Supplementary Note: Sequential substitutions in a minibinder directed at a cupin type-2 domain

Target, a cupin type-2 domain-containing protein from Pseudomonadota: MTTTKQAVPVWHRVMRGAIVTVTLSLVSVMAYAGQCPADKRVADGQGQRPGATEPKGVADTVRASTDLSKEPAAVAGRLLRLRQLDVQPGGIVPWHSHNNRPAIIYIVSGEIVEYASNCAVPIVHRAGDVTAERNGTSHWWKNEGGSPAVLLSSDLFPVEMKMDPHTM
Starting binder, an 87-residue minibinder: GEKMSSEIAKELMDKFLNIYERFLKNPKLSLLEEFERELKEDKKKYPIHFETVKNFVKLVEEVKDNEKKVKKLIKYFYKYMHDNLHI

Cupin domains are compact folds built around a β-barrel. The site has three parts: strand residues including the target's D60, V62, L85, V93, I105 and W141; neighboring loops around P55 and P94 to R101; and a C-terminal stretch from F157 to M168, rich in methionine. The starting binder meets the barrel side with its N-terminal strand (M4) and C-terminal tail, and the C-terminal stretch with helices 3 and 4. Nothing here was measured in a laboratory: the structures are computed, and each effect is called from a structure prediction model's view of the interface. Each variant is compared with the reference, the best design so far, which at first is the starting binder.

1. The first variant carries I48V + D83R + H86M + I87L, and it is predicted to impair binding severely; the starting binder remains the reference. In the reference, I48 on helix 3 packs against the target's V62, L79 and F157. At the end of helix 4, the D83 side chain hydrogen-bonds to the backbone of S97, while its own backbone bonds to R101. H86 and I87, in the tail, make little or no steady contact. The variant is not placed dependably on the target, so its new contacts cannot be read. One likely problem is D83R, which brings a positive charge close to the target's R101.

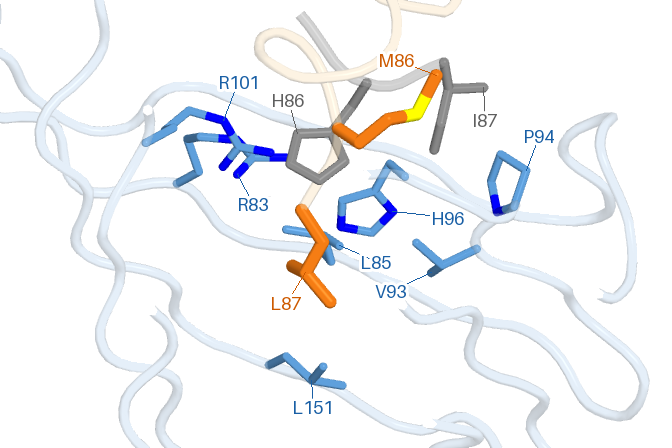
Close-up of I87L and H86M, with the variant laid onto the earlier design's pose (old side chains gray, new orange) near target residues R83, L85, V93, P94, H96, R101 and L151 (blue). Only one of the repeated predictions is pictured each time, with dashes for its possible hydrogen bonds; the text goes by what most predictions agree on, which may be fewer bonds.

2. The next variant combines L59Y + E62K + Y76F + Y80K. It is a far poorer predicted binder, and the reference is unchanged. L59 and E62 lie on helix 3, where both pack on the target's P165; L59 also touches M161, and E62 hydrogen-bonds to H166. On helix 4, Y76 packs on M163 and M168, and Y80 covers P158, E160 and M161 while its side chain bonds to their backbone. No trustworthy pose emerges for the variant. Replacing the aromatic ring of Y80 with a charged, flexible lysine may contribute.

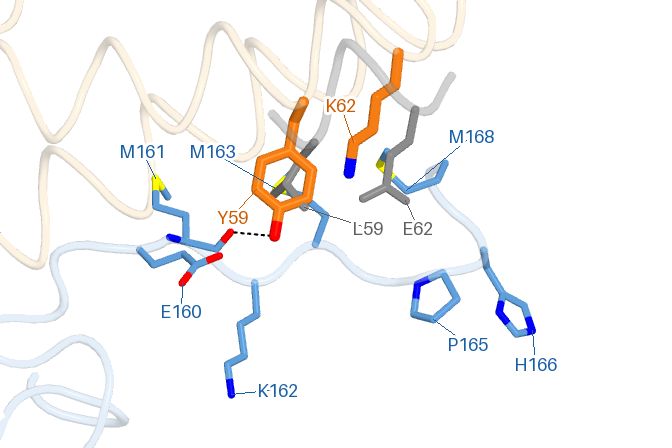
Close-up of L59Y and E62K near target residues E160, M161, K162, M163, P165, H166 and M168.

3. S5P + L59M + Y76F + Y80H is strongly disfavored by the calculation, and the starting binder again stays as the reference. S5, on the N-terminal strand, only grazes the target's D60. The other three positions are those on helices 3 and 4 that face the methionine-rich stretch, with the contacts described above. The variant's placement is too uncertain to show what replaces them. Histidine is smaller and more polar than tyrosine, so it probably covers M161 less well from position 80, though the other substitutions may share the blame.

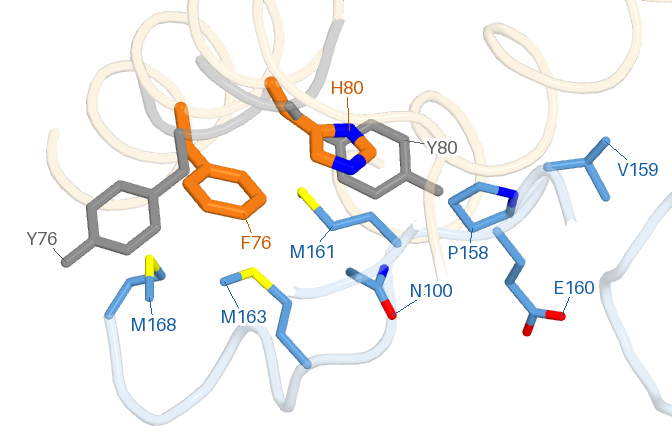
Close-up of Y80H and Y76F, with the variant laid onto the earlier design's pose, near target residues N100, P158, V159, E160, M161, M163 and M168.

4. K3Q + Y76I + Y80F + H86F is predicted to improve binding, and this variant becomes the reference. Q3, on the strand, gains a hydrogen bond to the target's T61, where K3 had no steady contact. I76 packs on M161 and M163, giving up M168. F80 loses the hydrogen bonds of Y80 but keeps its packing on P158, E160 and M161, which suggests that the ring matters more here than the hydroxyl. F86 makes no steady contact yet. Nearby, E2 and M4 gain backbone pairing with V62 and D60, while I48 loses V62. The four substitutions came together, so none can be credited alone.

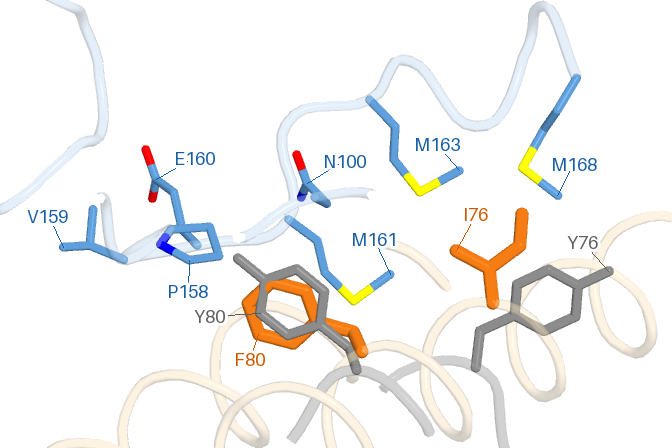
Close-up of Y80F and Y76I near target residues N100, P158, V159, E160, M161, M163 and M168.

5. With S6W + L24K, the variant is expected to enhance affinity by a large margin, and it is carried forward as the reference. S6, at the start of helix 1, packed on the target's P55, K56 and V58 and hydrogen-bonded to the backbone of G57 and V58; W6 merely brushes E54. Position 24 has no steady contact before or after. Elsewhere, M4 gains packing on D60 and V62, I48 regains V62, and the binder's D14 no longer sits near the like-charged E54. These shifts are favorable, but the direct contacts do not explain so large a gain.

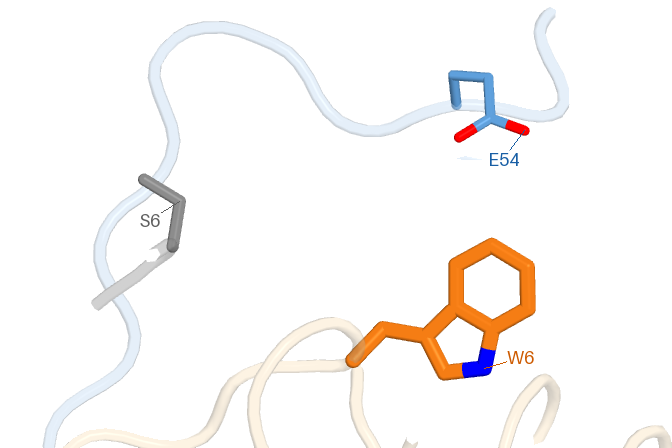
Close-up of S6W, with the old binder laid onto the new pose, near target residue E54.

6. W6Y + K28E + F80Y + F86Q is predicted to be strongly deleterious, leaving the reference in place. In that reference, F86 has settled against the target's P55 and P94, with its backbone hydrogen-bonded to R101. F80 packs on P158, E160 and M161, W6 lies at the edge near E54, and K28 sits in a loop away from the target. The variant has no reliable pose. Glutamine at 86 is polar and lacks a ring, which probably suits the two prolines less well than phenylalanine does.

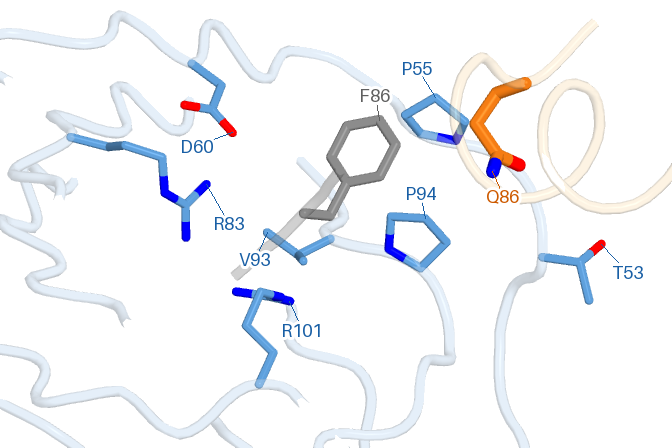
Close-up of F86Q, with the variant laid onto the earlier design's pose, near target residues T53, P55, D60, R83, V93, P94 and R101.

7. H49L + T52A + L73E is a better predicted binder and becomes the new reference. Positions 49 and 52 on helix 3 touch the target little or not at all, before and after. On helix 4, L73 packed on the target's M163, P165 and M168; E73 instead packs on T167 and hydrogen-bonds to it, despite lying near the like-charged D164. That polar bond may offset the lost packing. K10 on helix 1 also gains a salt bridge with E54, and L59 and E62 shift from P165 to M163. The share owed to each substitution is unknown.

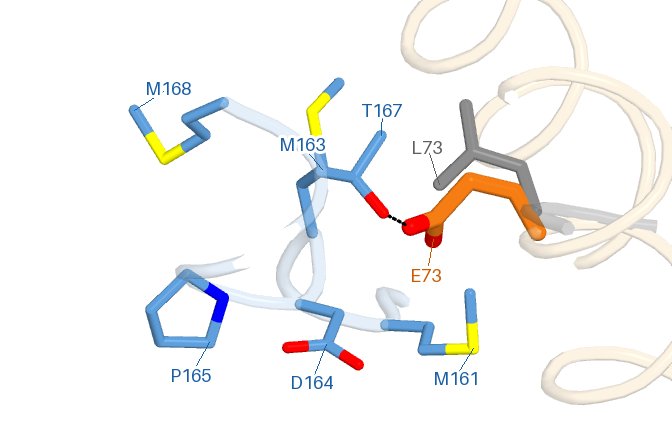
Close-up of L73E near target residues M161, M163, D164, P165, T167 and M168.

8. Q3K + N18K + E73L + F86H is expected to reduce affinity greatly, and the reference stands. Two of these substitutions, Q3K and E73L, restore residues of the starting binder, removing side chains that bond to the target's T61 and T167. N18 has no steady contact. F86 now packs on P55, P94 and H96, and its backbone bonds to R83 and R101. The variant cannot be positioned with confidence. Histidine, smaller and more polar than phenylalanine, is probably a weaker partner for this proline-lined surface.

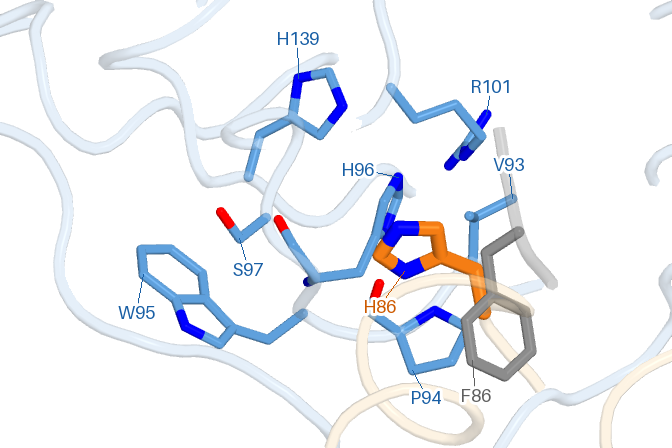
Close-up of F86H, with the variant laid onto the earlier design's pose, near target residues V93, P94, W95, H96, S97, R101 and H139.

9. The combination E2L + K10E + F80Y + I87K is predicted to impair binding severely, so the reference is kept. E2 pairs with the target's V62 through its backbone, K10 forms the salt bridge with E54, and F80 packs on P158, E160 and M161. I87, at the end of the tail, is now buried against L85, V93, I105 and W141, with its backbone bonded to R83, R101 and S153. The computed pose is unreliable. A lysine at 87 would put a charge into this greasy pocket, a plausible cause of trouble.

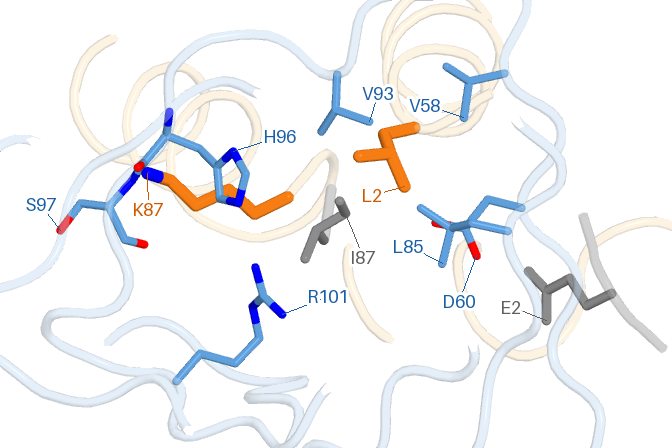
Close-up of I87K and E2L, with the variant laid onto the earlier design's pose, near target residues V58, D60, L85, V93, H96, S97 and R101.

10. E62L + F77Q is strongly disfavored by the calculation; the reference does not change. E62 on helix 3 packs on the target's M163, and F77 on helix 4 packs on M161. Neither contact can be followed into the variant, whose pose is not dependable. Glutamine replaces a nonpolar ring with a polar chain at 77, which may weaken the packing on M161, but E62L cannot be excluded as a cause.

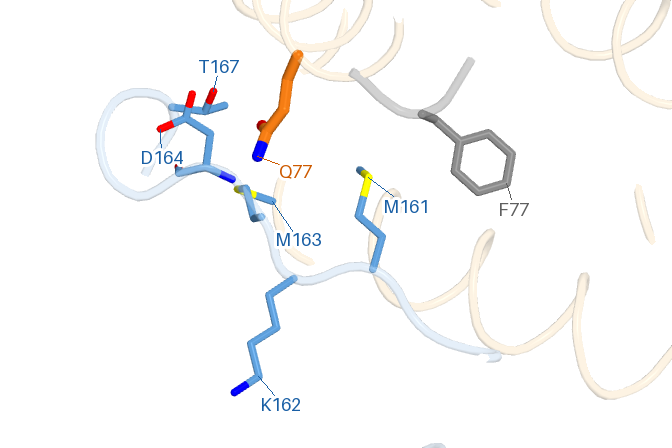
Close-up of F77Q, with the variant laid onto the earlier design's pose, near target residues M161, K162, M163, D164 and T167.

11. E2Y + A52I + F77M is a much poorer predicted binder, and the reference holds. Here the pose can be read. M77 still packs on the target's M161, and I52 gains packing on F157 and V159. At the N-terminus, however, Y2 loses the backbone pairing with V62, Q3 loses T61, and M4 loses its pairing with D60, although W6 gains a hydrogen bond to E54. The loosened strand is the clearest visible loss and may account for much of the decline.

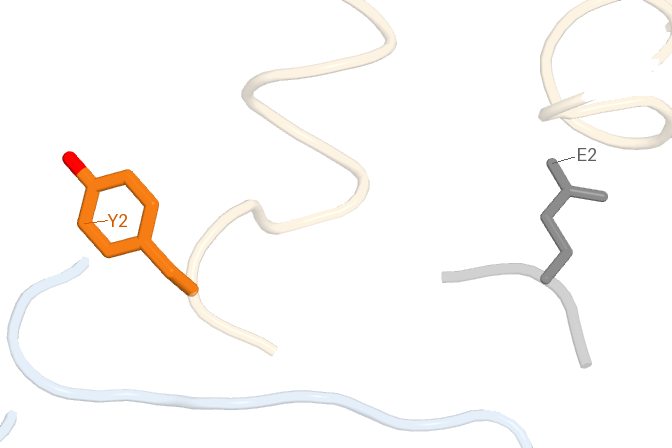
Close-up of E2Y, with the old binder laid onto the new pose; no target residue is close enough to be drawn.

12. Q3W + E7N + F77K is predicted to be highly deleterious, and the reference is retained. Q3 hydrogen-bonds to the target's T61 and packs on it, E7 on helix 1 sits near the like-charged E54, and F77 packs on M161. The variant yields no settled arrangement at the site. Lysine at 77 sets a charge where a nonpolar ring met methionine, probably an unfavorable exchange.

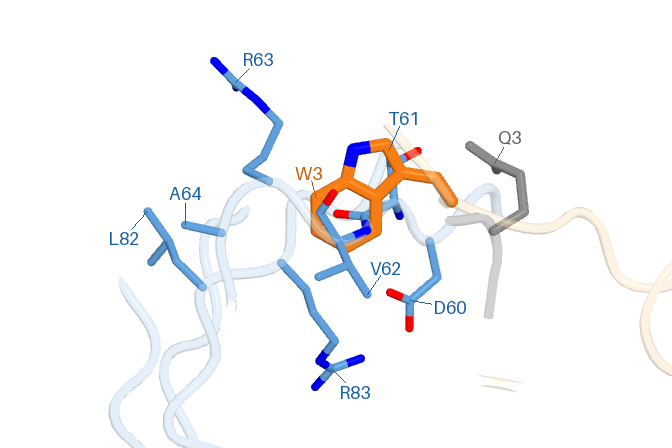
Close-up of Q3W, with the variant laid onto the earlier design's pose, near target residues D60, T61, V62, R63, A64, L82 and R83.

13. E62T + I87Q is expected to reduce affinity sharply, and the reference remains. E62 packs on the target's M163, while I87 fills the pocket formed by L85, V93, I105 and W141. The variant's position is not predicted with confidence. Glutamine is polar, and burying it among these nonpolar side chains is likely to be costly.

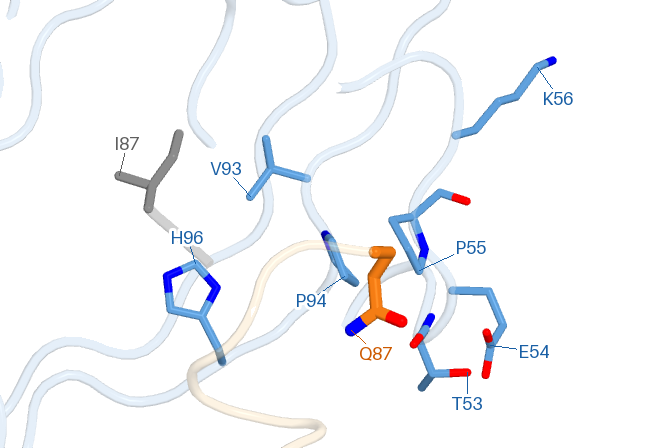
Close-up of I87Q, with the variant laid onto the earlier design's pose, near target residues T53, E54, P55, K56, V93, P94 and H96.

14. E7H + E62K is predicted to be neutral, so the reference is not replaced. H7 has no steady contact, which removes a like charge from beside the target's E54. K62 still packs on M163, as E62 did, while L59 loses its packing on M161. The small gain and small loss may cancel.

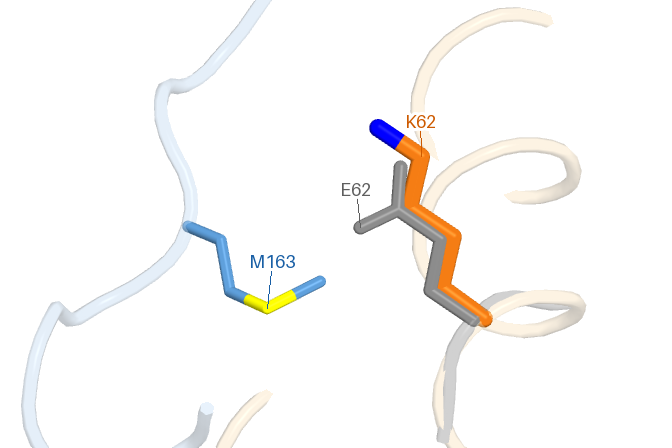
Close-up of E62K near target residue M163.

15. M4Q + N55H + D83W is predicted to impair binding severely, and the reference carries on. M4 pairs with the target's D60 through its backbone and packs on D60 and V62. The N55 side chain, on helix 3, hydrogen-bonds to the backbone of V159, and that of D83 bonds to the backbone of S97. The variant has no dependable pose. Tryptophan is bulky and lacks the acidic group of D83, so it probably cannot stand in for it.

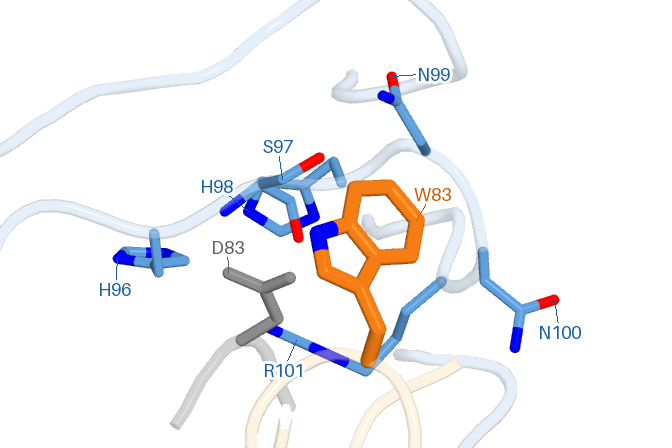
Close-up of D83W, with the variant laid onto the earlier design's pose, near target residues H96, S97, H98, N99, N100 and R101.

16. I48L + I76H + D83T + I87F is a far poorer predicted binder, and the reference is unchanged. The pose is readable. L48 keeps the target's V62 but loses L79 and F157, H76 keeps M161 but loses D164, and T83 barely reaches S97 and R101. F87 packs on P55, V58, D60, V93, P94 and H96, leaving L85, I105 and W141; phenylalanine may be too large for the pocket that held isoleucine. The K10 salt bridge with E54 is also lost.

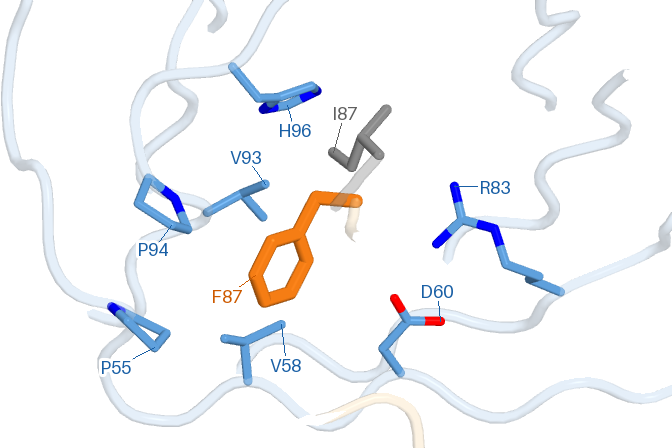
Close-up of I87F near target residues P55, V58, D60, R83, V93, P94 and H96.

The overall best is therefore the variant from paragraph 7, predicted to bind far better than the starting binder. It carries K3Q + S6W + L24K + H49L + T52A + L73E + Y76I + Y80F + H86F.

Final binder: GEQMSWEIAKELMDKFLNIYERFKKNPKLSLLEEFERELKEDKKKYPILFEAVKNFVKLVEEVKDNEKKVKKEIKIFYKFMHDNLFI

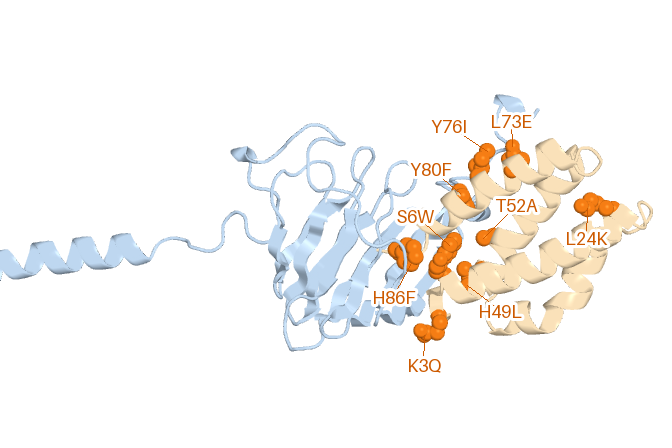
The whole final complex, with the target pale blue, the binder pale orange and the side chains that differ from the start shown as orange spheres.

Every variant combines several substitutions, so these lessons describe what the predictions favor, not proven single effects. The tail and the end of helix 4 appear to carry much of the interface. Position 87 favors isoleucine in the pocket of L85, V93, I105 and W141; lysine, glutamine and phenylalanine all appear in losing variants. Position 86 favors phenylalanine against P55, P94 and H96, over glutamine or histidine. Position 83 favors aspartate, whose side chain bonds to the backbone of S97; arginine, tryptophan and threonine all fall in losing sets.

Against the methionine-rich stretch, the predictions favor phenylalanine at 77 and 80 and isoleucine at 76. Methionine at 77 fails in company even though it still touches M161, so contact alone is no guarantee. Glutamate at 73 suits T167, though its nearness to D164 is a blemish. On the barrel side, the strand at positions 2 to 4 is best left able to pair with D60 and V62, with glutamine at 3 reaching T61. Positions 7 and 62 seem more tolerant, at least to histidine and lysine together. The main things to avoid are polar or charged side chains in the tail's greasy pocket, loss of the acid at 83 and loss of the rings that cover M161.